Q: The target is an HTH lysR-type domain-containing protein from Lactobacillus: MNDPDIMLNYLETLLKESNFTRAAEHLYISQPYLTQLIKRVEKKLGTTIINRDKVPFTLTESGQIYYQYLEC

The starting antibody Fv, numbered sequentially along each chain, is: VH: QVQLVQSGAEVKKPGASVKVSCKASGYSSTKYPVSWVRQAPGQGIEWMGWIVPLFDLTNYAQKVQGRVTMTTDRSTSTAYMDLRSLRSDDTAVYYCARYVREFNDNGISKKSKYVWGQGTTVTVSS VL: DVVMTQSPLSLPVTLGQPASISCRSSQSLVDSLGRNKLNWFQQRPGQSPRRLIYKISNRQSGVPDRFSGSGSGTDFTLKISRVEAEDVGFYYCMQKTGMSSTFGGGTKVEIK

Backbone model:
Amino acid sequence: MNDPDIMLNYLETLLKESNFTRAAEHLYISQPYLTQLIKRVEKKLGTTIINRDKVPFTLTESGQIYYQYLEC
Amino acid sequence: QVQLVQSGAEVKKPGASVKVSCKASGYSSTKYPVSWVRQAPGQGIEWMGWIVPLFDLTNYAQKVQGRVTMTTDRSTSTAYMDLRSLRSDDTAVYYCARYVREFNDNGISKKSKYVWGQGTTVTVSS
Amino acid sequence: DVVMTQSPLSLPVTLGQPASISCRSSQSLVDSLGRNKLNWFQQRPGQSPRRLIYKISNRQSGVPDRFSGSGSGTDFTLKISRVEAEDVGFYYCMQKTGMSSTFGGGTKVEIK
């Protein structure tokens, strides 16, 4: 079950660290798990939610909508 | 700045339907969640449901389940709430609402707010 | 559905005095991370509602610090430390669990 508050915590930490390895360390989870979780969300939505080509990481438009869905 | 403008007042007879519109100005909002609430005269606020277009999801309050449909039209940036089989106790002011968080180039802003439409009065009388 | 019960229904108050509004839920609002999604809204006469407090005790940006929220589990409180004339109106608690929401019945704050 994807708890929205857990997902928010993961997403916020990932954006703050702008690094999957560091974010996973702060969250006490494996980096492969975090990466796979983000990929599954993007596949389900049919679009990216994080722009990884830029440092720091930012939310795409769909990522902003997803964030608001979780927070709402 | 996001602004929500709702359709005008409606007078209906029992058994009819009403479709209230909620048009967003500013940034495209056809993907964003929209909540609908109502407020009967002299009474409190009742949540009716919400639509999350990004996930193609709706969730309706049990009291109106089966009588309500919430949709969006992406070409006009408009959300709709269609309430069928109207009864006198459906008389209320209907509001659309949207949770808005400001995002900036560096990440997530701490600023957020609910943006509300101006309300649409629906009167159901025989 | 989660039922939210507010008290009092009407709260006449003298300017400059404290006010306290209570909200009780029919079920615990604690999520898997120990957090409650309990909000407080204000509706001034003739206006749409606005959010004052989210997640029990966090003030919305732009809300004066005379407003504070507290509580846990099933019992929650909104306090106004010193009521001002602009605080007249209706106050509602709202819970959000999963995809659904429920409002309390409301409390009318008025200056006596």
């Amino acid at each position: 079950m994807n708890d929205p508050d857990i997902m928010l915590n993961y997403l916020e930490t990932l954006l703050k660290e702008s690094n999957f390895t560091r974010a996973a360390e702060h969250l006490y989870i494996s980096q492969p798990y975090l990466t796979q979780l983000i990929k599954r969300v993007e596949k389900k939505l049919g679009t990216t939610i994080i722009n990884r080509d830029k440092v720091p990481f930012t939310l795409t438009e769909s990522g902003q909508i997803y964030y608001q869905y979780l927070e709402c | 700045q996001v602004q929500l403008v709702q359709s005008g007042a409606e007078v209906k007879k029992p058994g009819a339907s009403v479709k209230v519109s909620c048009k967003a100005s500013g940034y495209s909002s056809t993907k964003y969640p929209v909540s609908w609430v109502r407020q009967a005269p002299g009474q409190g606020i009742e949540w009716m449901g919400w639509i999350v277009p990004l996930f193609d999801l709706t969730n309706y309050a049990q009291k109106v389940q089966g009588r309500v449909t919430m949709t969006t039209d992406r070409s006009t940036s408009t959300a709709y709430m269609d309430l069928r089989s109207l009864r006198s106790d459906d008389t209320a002011v209907y509001y659309c609402a949207r949770y808005v968080r400001e995002f900036n180039d560096n990440g997530i802003s701490k600023k957020s707010k609910y943006v509300w439409g101006q309300g649409t009065t629906v009167t159901v009388s025989s | 559905d989660v039922v939210m019960t507010q008290s009092p229904l009407s709260l006449p108050v003298t300017l400059g005095q404290p006010a306290s509004i209570s909200c009780r839920s029919s079920q615990s609002l604690v999520d898997s991370l120990g957090r409650n999604k309990l909000n407080w809204f204000q509706q001034r006469p003739g206006q749409s509602p606005r959010r004052l407090i989210y997640k029990i005790s966090n003030r919305q940006s732009g809300v004066p610090d005379r407003f504070s929220g507290s509580g846990s589990g099933t019992d929650f409180t909104l306090k106004i430390s010193r009521v001002e004339a602009e605080d007249v109106g209706f106050y509602y608690c709202m819970q959000k669990t999963g995809m659904s929401s429920t409002f309390g019945g409301g409390t009318k704050v008025e200056i006596k």

A: Every structure and outcome here is predicted, and none comes from a measurement.

Q: True or false: compared with the starting design, heavy F103V + light R35N changes predicted binding very little.

A: False; predicted binding deteriorates. Heavy F103 in CDR-H3 rests against target L59, Q64, Y67 and Q68, while light R35 in CDR-L1 forms a salt bridge with target D5. The variant cannot be placed reliably, so blaming the lost ring or charge is only an inference. The starting design stays.

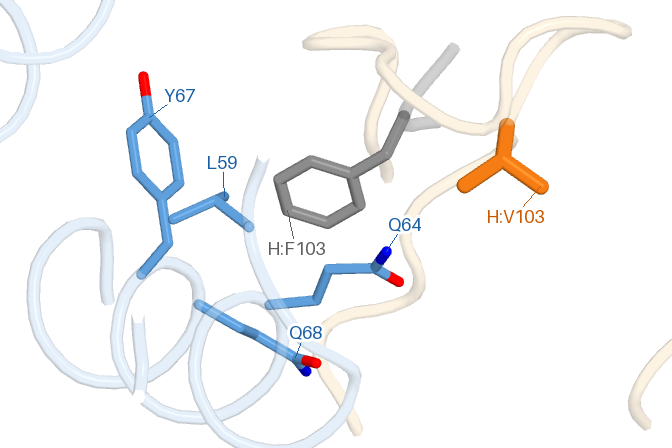
Heavy F103V beside target L59, Q64, Y67 and Q68, with the old side chain gray, the new one orange and target residues blue. These views use one predicted model apiece and draw its polar contacts as dashes; the text follows the consensus of the predictions, so the two can differ.

Q: Is heavy Y99L + light L33M likely to make the binder stickier?

A: No, binding is predicted to stay about level, and neither mutation is kept. At heavy 99 in CDR-H3, leucine still touches target E71 but loses tyrosine's hydrogen bond to it and the contact with C72. Light M33 in CDR-L1 keeps target I6 but leaves D5. Heavy P33 picks up target C72, perhaps compensating.

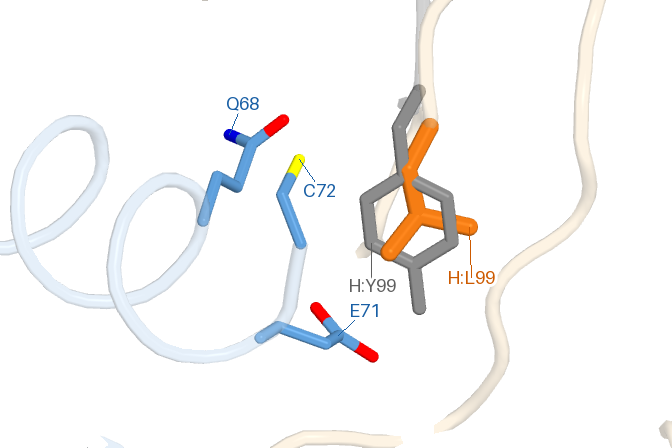
Heavy Y99L beside target Q68, E71 and C72.

Q: Give a verdict on heavy V52L + light K37N: tighter, looser, or the same?

A: Looser, as modelled, so both are dropped. Heavy V52 in CDR-H2 sits against target Y69, and light K37 in CDR-L1 pairs with target D5. Neutral asparagine cannot make that salt bridge, a plausible cost, but the variant's placement is too uncertain to tell.

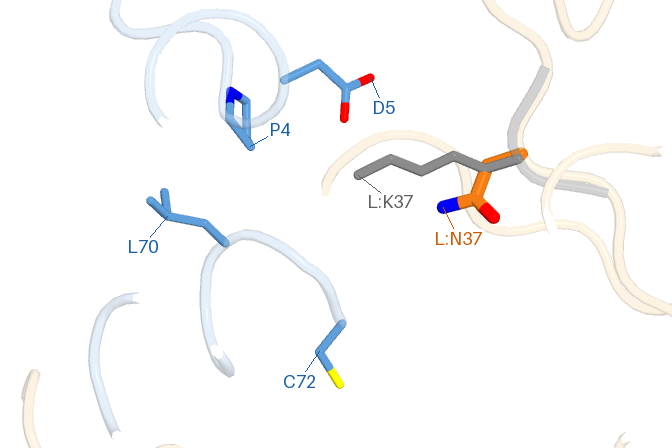
Light K37N, overlaid on the earlier design's pose, near target P4, D5, L70 and C72.

Q: What is the expected affinity change for heavy Y32R + light M99F?

A: A predicted increase, making this the best design so far. In CDR-H1, heavy Y32 lies against target I65 and Q68; arginine keeps I65 and hydrogen-bonds to Q64 and Q68, although heavy R101 loses its hold on target Q68. In CDR-L3, light M99 reaches only target Y69, whereas phenylalanine also covers P4, L70 and C72. The ring seems to suit this nonpolar patch, but either mutation could drive the gain.

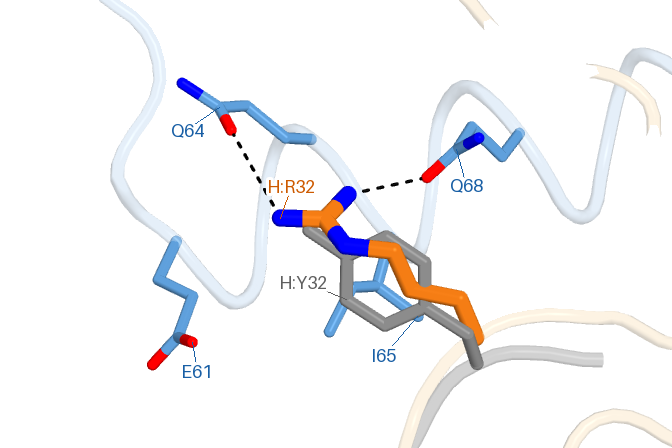
Heavy Y32R beside target E61, Q64, I65 and Q68.

Q: True or false: against the best design so far, heavy G107R + light L33V changes binding very little.

A: False; computed binding improves, and both are kept. Heavy G107 in CDR-H3 only grazes target L59. Arginine stretches along target P56 and T58 and hydrogen-bonds to the backbones of L15 and F57, while neighboring heavy N106 gains bonds to target L59 and Q64. Light L33 touches only target N9 at this stage; valine adds D5 and I6. Better anchoring of either loop may help.

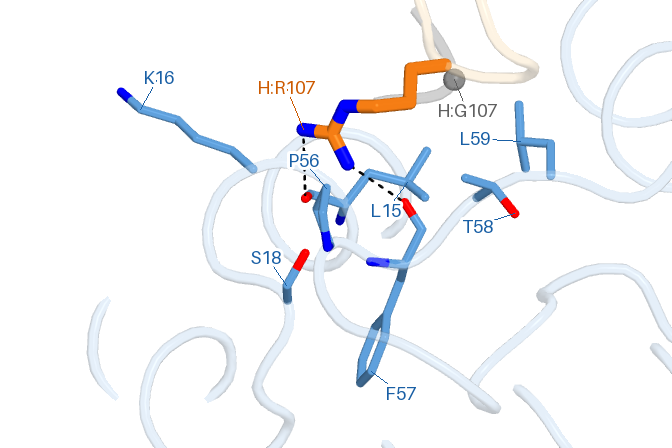
Heavy G107R beside target L15, P56, F57, T58 and L59.

Q: Is heavy L54E + light V33Y + light R35N + light F99V likely to be stickier?

A: No, it is predicted to be less sticky and is set aside. Light V99 scarcely reaches the patch phenylalanine covers. Light N35 loses arginine's hydrogen bond to target N9 and salt bridge to E12, and light Y33 gives up target D5. Heavy E54 in CDR-H2 gains a hydrogen bond to target S62 but puts a charge beside nonpolar I65. The costs cannot be separated.

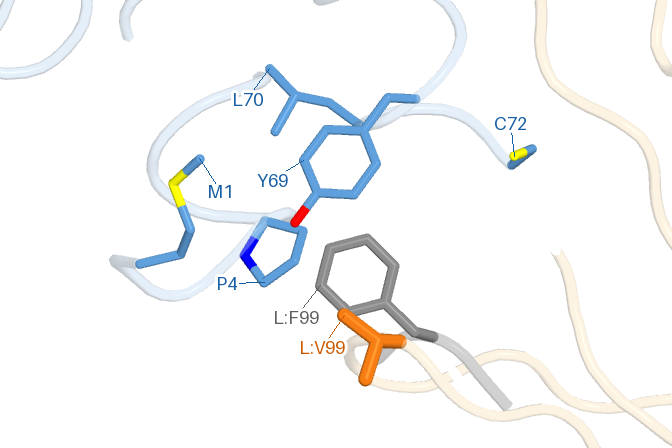
Light F99V beside target P4, Y69, L70 and C72.

Q: Tighter, looser, or the same with heavy V52Y + heavy L57I?

A: Looser in the prediction, so neither stays. Both CDR-H2 positions still touch target Y69, and the tyrosine adds packing and a backbone hydrogen bond at target I65. However, heavy K31 loses its salt bridge to target E61, and heavy R32 and P33 lose packing. The larger ring may displace CDR-H1.

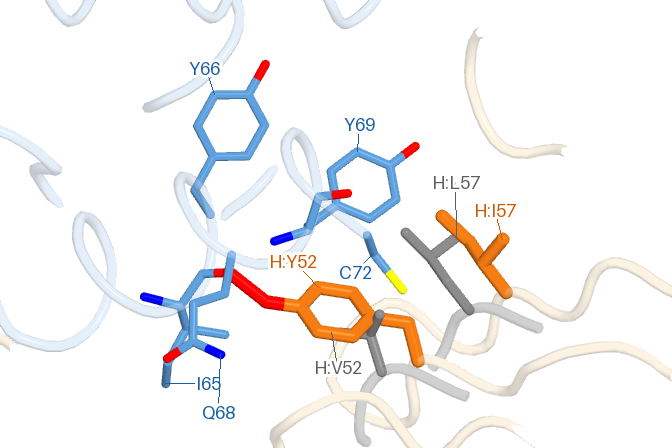
Heavy V52Y + heavy L57I beside target I65, Y66, Q68 and Y69.

Q: What affinity change is expected from heavy R32F + light K37L?

A: A predicted decrease, so both are discarded. Heavy F32 lies against target I65 and Q68 but cannot supply arginine's hydrogen bonds to Q64 and Q68. Light L37 forfeits the salt bridge to target D5, although light K96 picks one up. Polar partners appear to suit these sites better.

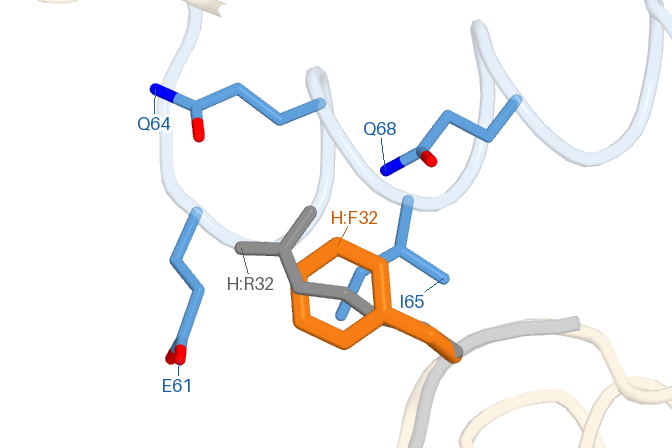
Heavy R32F beside target E61, Q64, I65 and Q68.

Q: True or false: heavy V100A + heavy F103H changes binding very little.

A: False; modelled binding deteriorates sharply, and the variant is dropped. Heavy V100 only brushes target Q68, but heavy F103 covers target L59, Q64, Y67 and Q68. Neither replacement holds a lasting contact, and nearby heavy Y99 and R101 lose some of theirs. The more polar histidine is the likelier culprit, though it is not tested alone.

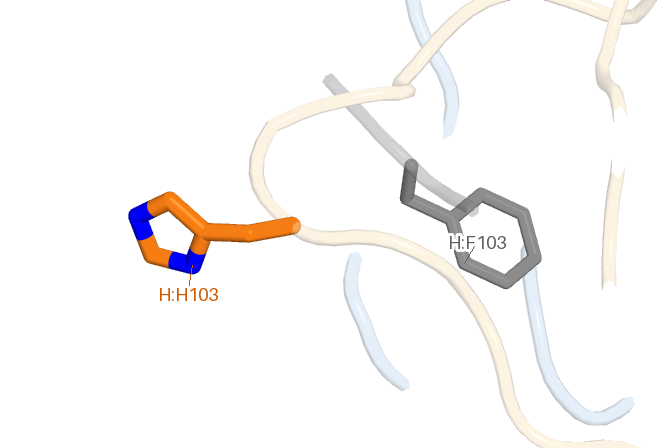
Heavy F103H, with the old binder overlaid on the new pose and no target residue close enough to draw.

Q: Is heavy F55H + light G98P likely to make the binder stickier?

A: No, weaker binding is expected, and neither is kept. Heavy F55 in CDR-H2 spans target L45, I65, Y66 and Y69. Histidine retains only L45, suggesting a poor match to this hydrophobic surface, and heavy W50 loses target Y69 and C72. In CDR-L3, light P98 turns glycine's glancing contact with target P4 into packing, apparently too little to compensate.

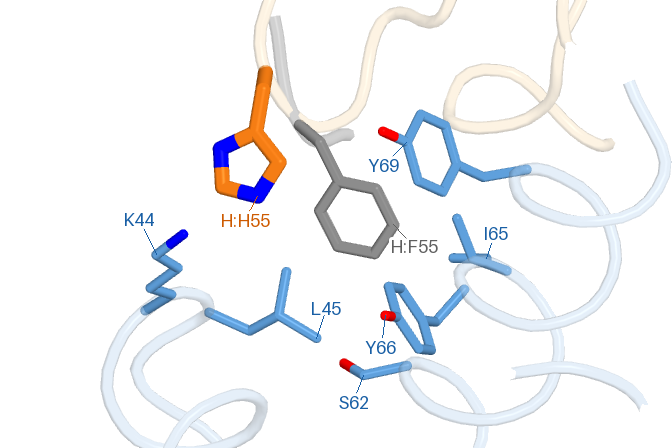
Heavy F55H beside target L45, I65, Y66 and Y69.

Q: What is the verdict on heavy R32F + heavy N106Y + heavy R107H + light V33P?

A: Much looser, by prediction, so none carries forward. Heavy F32 loses the hydrogen bonds to target Q64 and Q68. Heavy Y106 trades bonds to target L59 and Q64 for contact with P56. Heavy H107 and light P33 no longer engage the target steadily. Losing anchors across several loops probably explains the size of the drop.

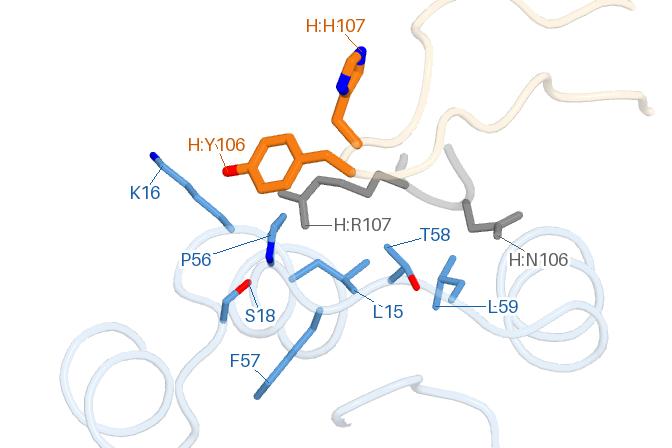
Heavy R107H + heavy N106Y beside target L15, P56, F57, T58 and L59.

Q: What is the expected affinity change for heavy N106G + light K37R?

A: A computed increase, giving a new best design so far. Light R37 keeps lysine's salt bridge to target D5 and also reaches E71, hydrogen-bonding to its backbone. Arginine's broad charged tip may help it bridge the two. Heavy G106 gives up target T58 and Q64 but preserves the backbone bond to L59, which needs no side chain.

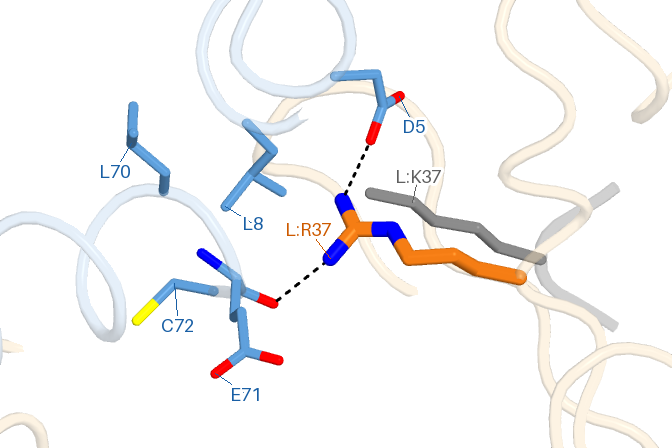
Light K37R beside target D5, L8, L70, E71 and C72.

Q: True or false: heavy L57M + heavy S112T changes binding very little.

A: True, as predicted, and neither is adopted. At heavy 57, methionine meets target Y69 just as leucine does, one nonpolar chain standing in for another. Heavy 112 in CDR-H3 has no stable contact as either serine or threonine.

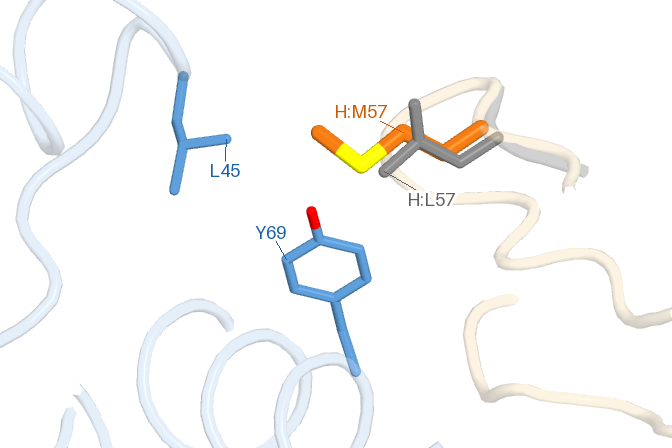
Heavy L57M beside target L45 and Y69.

Q: Is heavy L54Y + light D31S likely to be stickier?

A: No, modelled binding is about unchanged, so the best design so far stands. Heavy Y54 keeps leucine's contacts with target S62 and I65 and adds a hydrogen bond to S62. Light S31 in CDR-L1 removes a negative charge near target D5. Both look helpful, so the contacts do not explain the flat result.

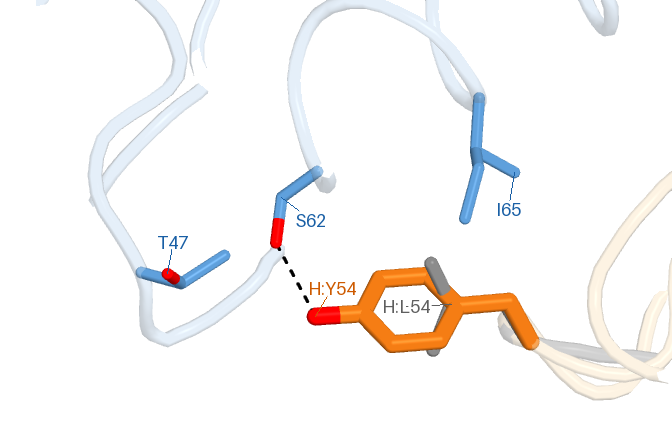
Heavy L54Y beside target T47, S62 and I65.

Q: Give a verdict on heavy R101P + light D31S + light R35Y + light F99G.

A: Predicted looser, and discarded. Heavy P101 in CDR-H3 loses the salt bridge to target E71 and contact with Y67. Light Y35 hydrogen-bonds to target E12 but cannot replace arginine's salt bridges to D5 and E12. Light G99 all but vacates the nonpolar patch, while light S31 touches target D5. Lost charge pairs and lost packing may both matter.

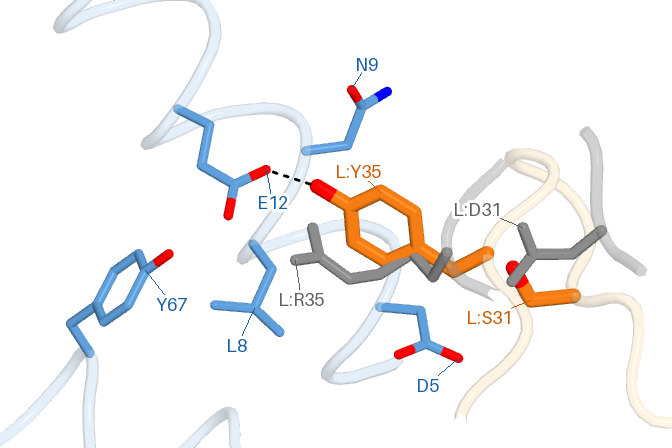
Light R35Y + light D31S beside target D5, L8, N9 and E12.

Q: What affinity change is expected from heavy L54Y + heavy L57M + heavy V100I + heavy N104I?

A: A predicted increase, and all four are kept. Heavy Y54 adds its hydrogen bond to target S62, and heavy M57 stays on target Y69. In CDR-H3, heavy I100 only skims target Q68 and heavy I104 has no lasting contact, like their predecessors. Since the first two mutations also appear in variants with no gain, the contacts leave this improvement unexplained.

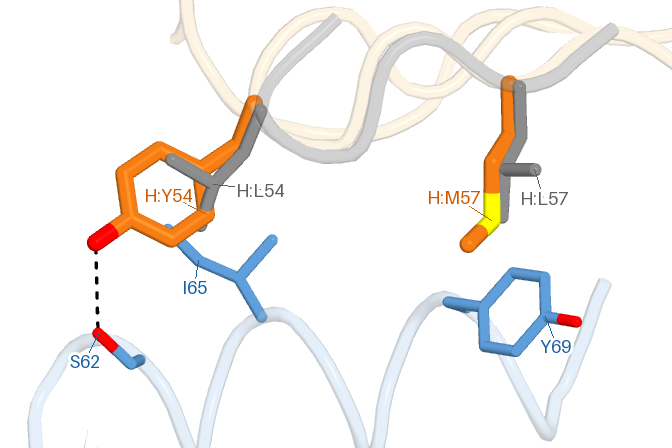
Heavy L54Y + heavy L57M beside target S62, I65 and Y69.

Q: True or false: heavy F103Q + heavy I108Y + light G98Y + light F99L changes binding very little.

A: False; computed binding deteriorates greatly, and none is kept. Heavy Q103 and light L99 let go of the patches their phenylalanines cover, and light Y98 loses glycine's backbone bond to target D5. Heavy Y108 in CDR-H3 retains target E12 and Y67 but loses L15 and L59. Salt bridges to target E61 and E71 also vanish, suggesting widespread disruption.

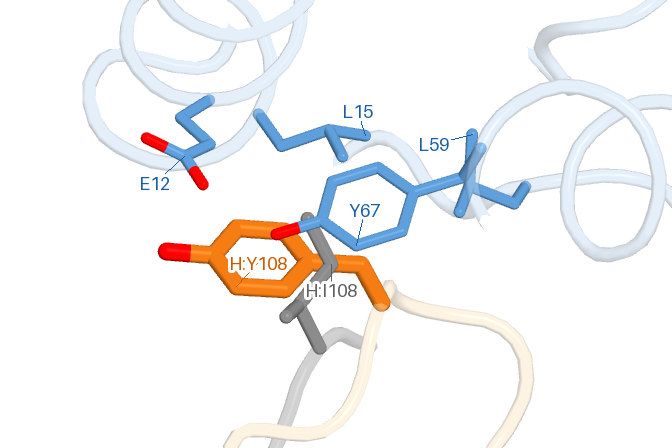
Heavy I108Y beside target E12, L15, L59 and Y67.

Q: Is light D31S + light K96H likely to make the binder stickier?

A: No, little change is predicted, so neither is adopted. Light H96 in CDR-L3 keeps lysine's bond to the backbone of target E71 and adds contact with C72, which light F99 loses. Light S31 again removes the like charge beside target D5 without evident benefit.

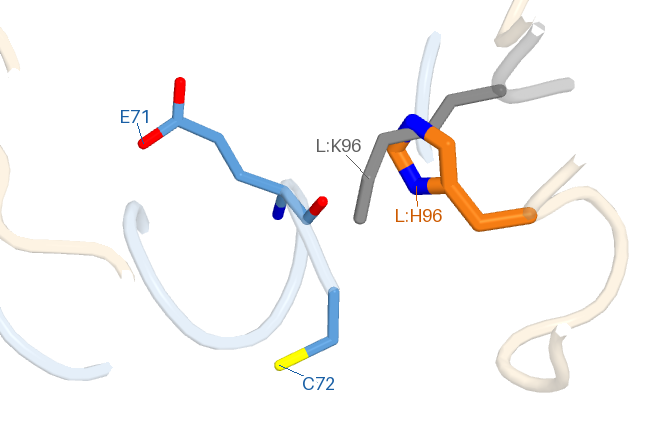
Light K96H beside target E71 and C72.

Q: Which design is best overall?

A: The one carrying heavy Y32R + L54Y + L57M + V100I + N104I + N106G + G107R and light L33V + K37R + M99F. It is predicted to bind far better than the start, with a confidently modelled interface.

Its sequence is: VH: QVQLVQSGAEVKKPGASVKVSCKASGYSSTKRPVSWVRQAPGQGIEWMGWIVPYFDMTNYAQKVQGRVTMTTDRSTSTAYMDLRSLRSDDTAVYYCARYIREFIDGRISKKSKYVWGQGTTVTVSS VL: DVVMTQSPLSLPVTLGQPASISCRSSQSLVDSVGRNRLNWFQQRPGQSPRRLIYKISNRQSGVPDRFSGSGSGTDFTLKISRVEAEDVGFYYCMQKTGFSSTFGGGTKVEIK

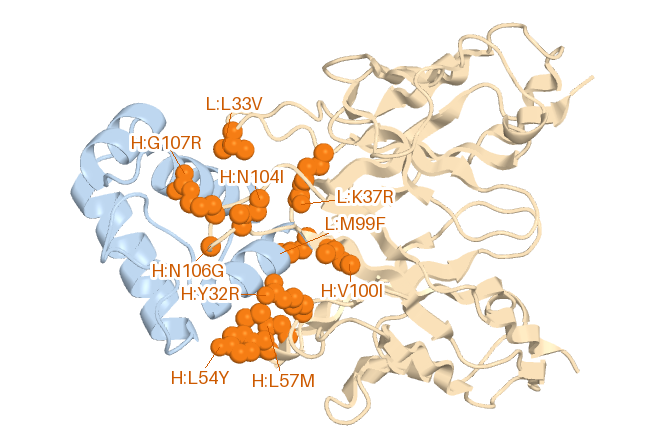
The final complex, with the target pale blue, the binder pale orange and side chains that differ from the start as orange spheres.

Q: What does this target want from a binder?

A: The predictions favor phenylalanine on three patches: heavy 55 against target L45, I65, Y66 and Y69; heavy 103 against target L59, Q64, Y67 and Q68; and light 99 against target P4, Y69, L70 and C72. Heavy I108 adds aliphatic packing on target L15 and L59.

Around these, they favor arginine: light 35 and 37 for target E12 and D5, heavy 101 for target E71, heavy 32 for target Q68, and heavy 107 for the target backbone at L15 and F57. Glycine suffices at heavy 106, and heavy 57 accepts leucine or methionine.

They disfavor shrinking those phenylalanines or making them polar, removing those positive charges, and enlarging heavy V52. Because every variant combines mutations, each single-position preference remains an inference.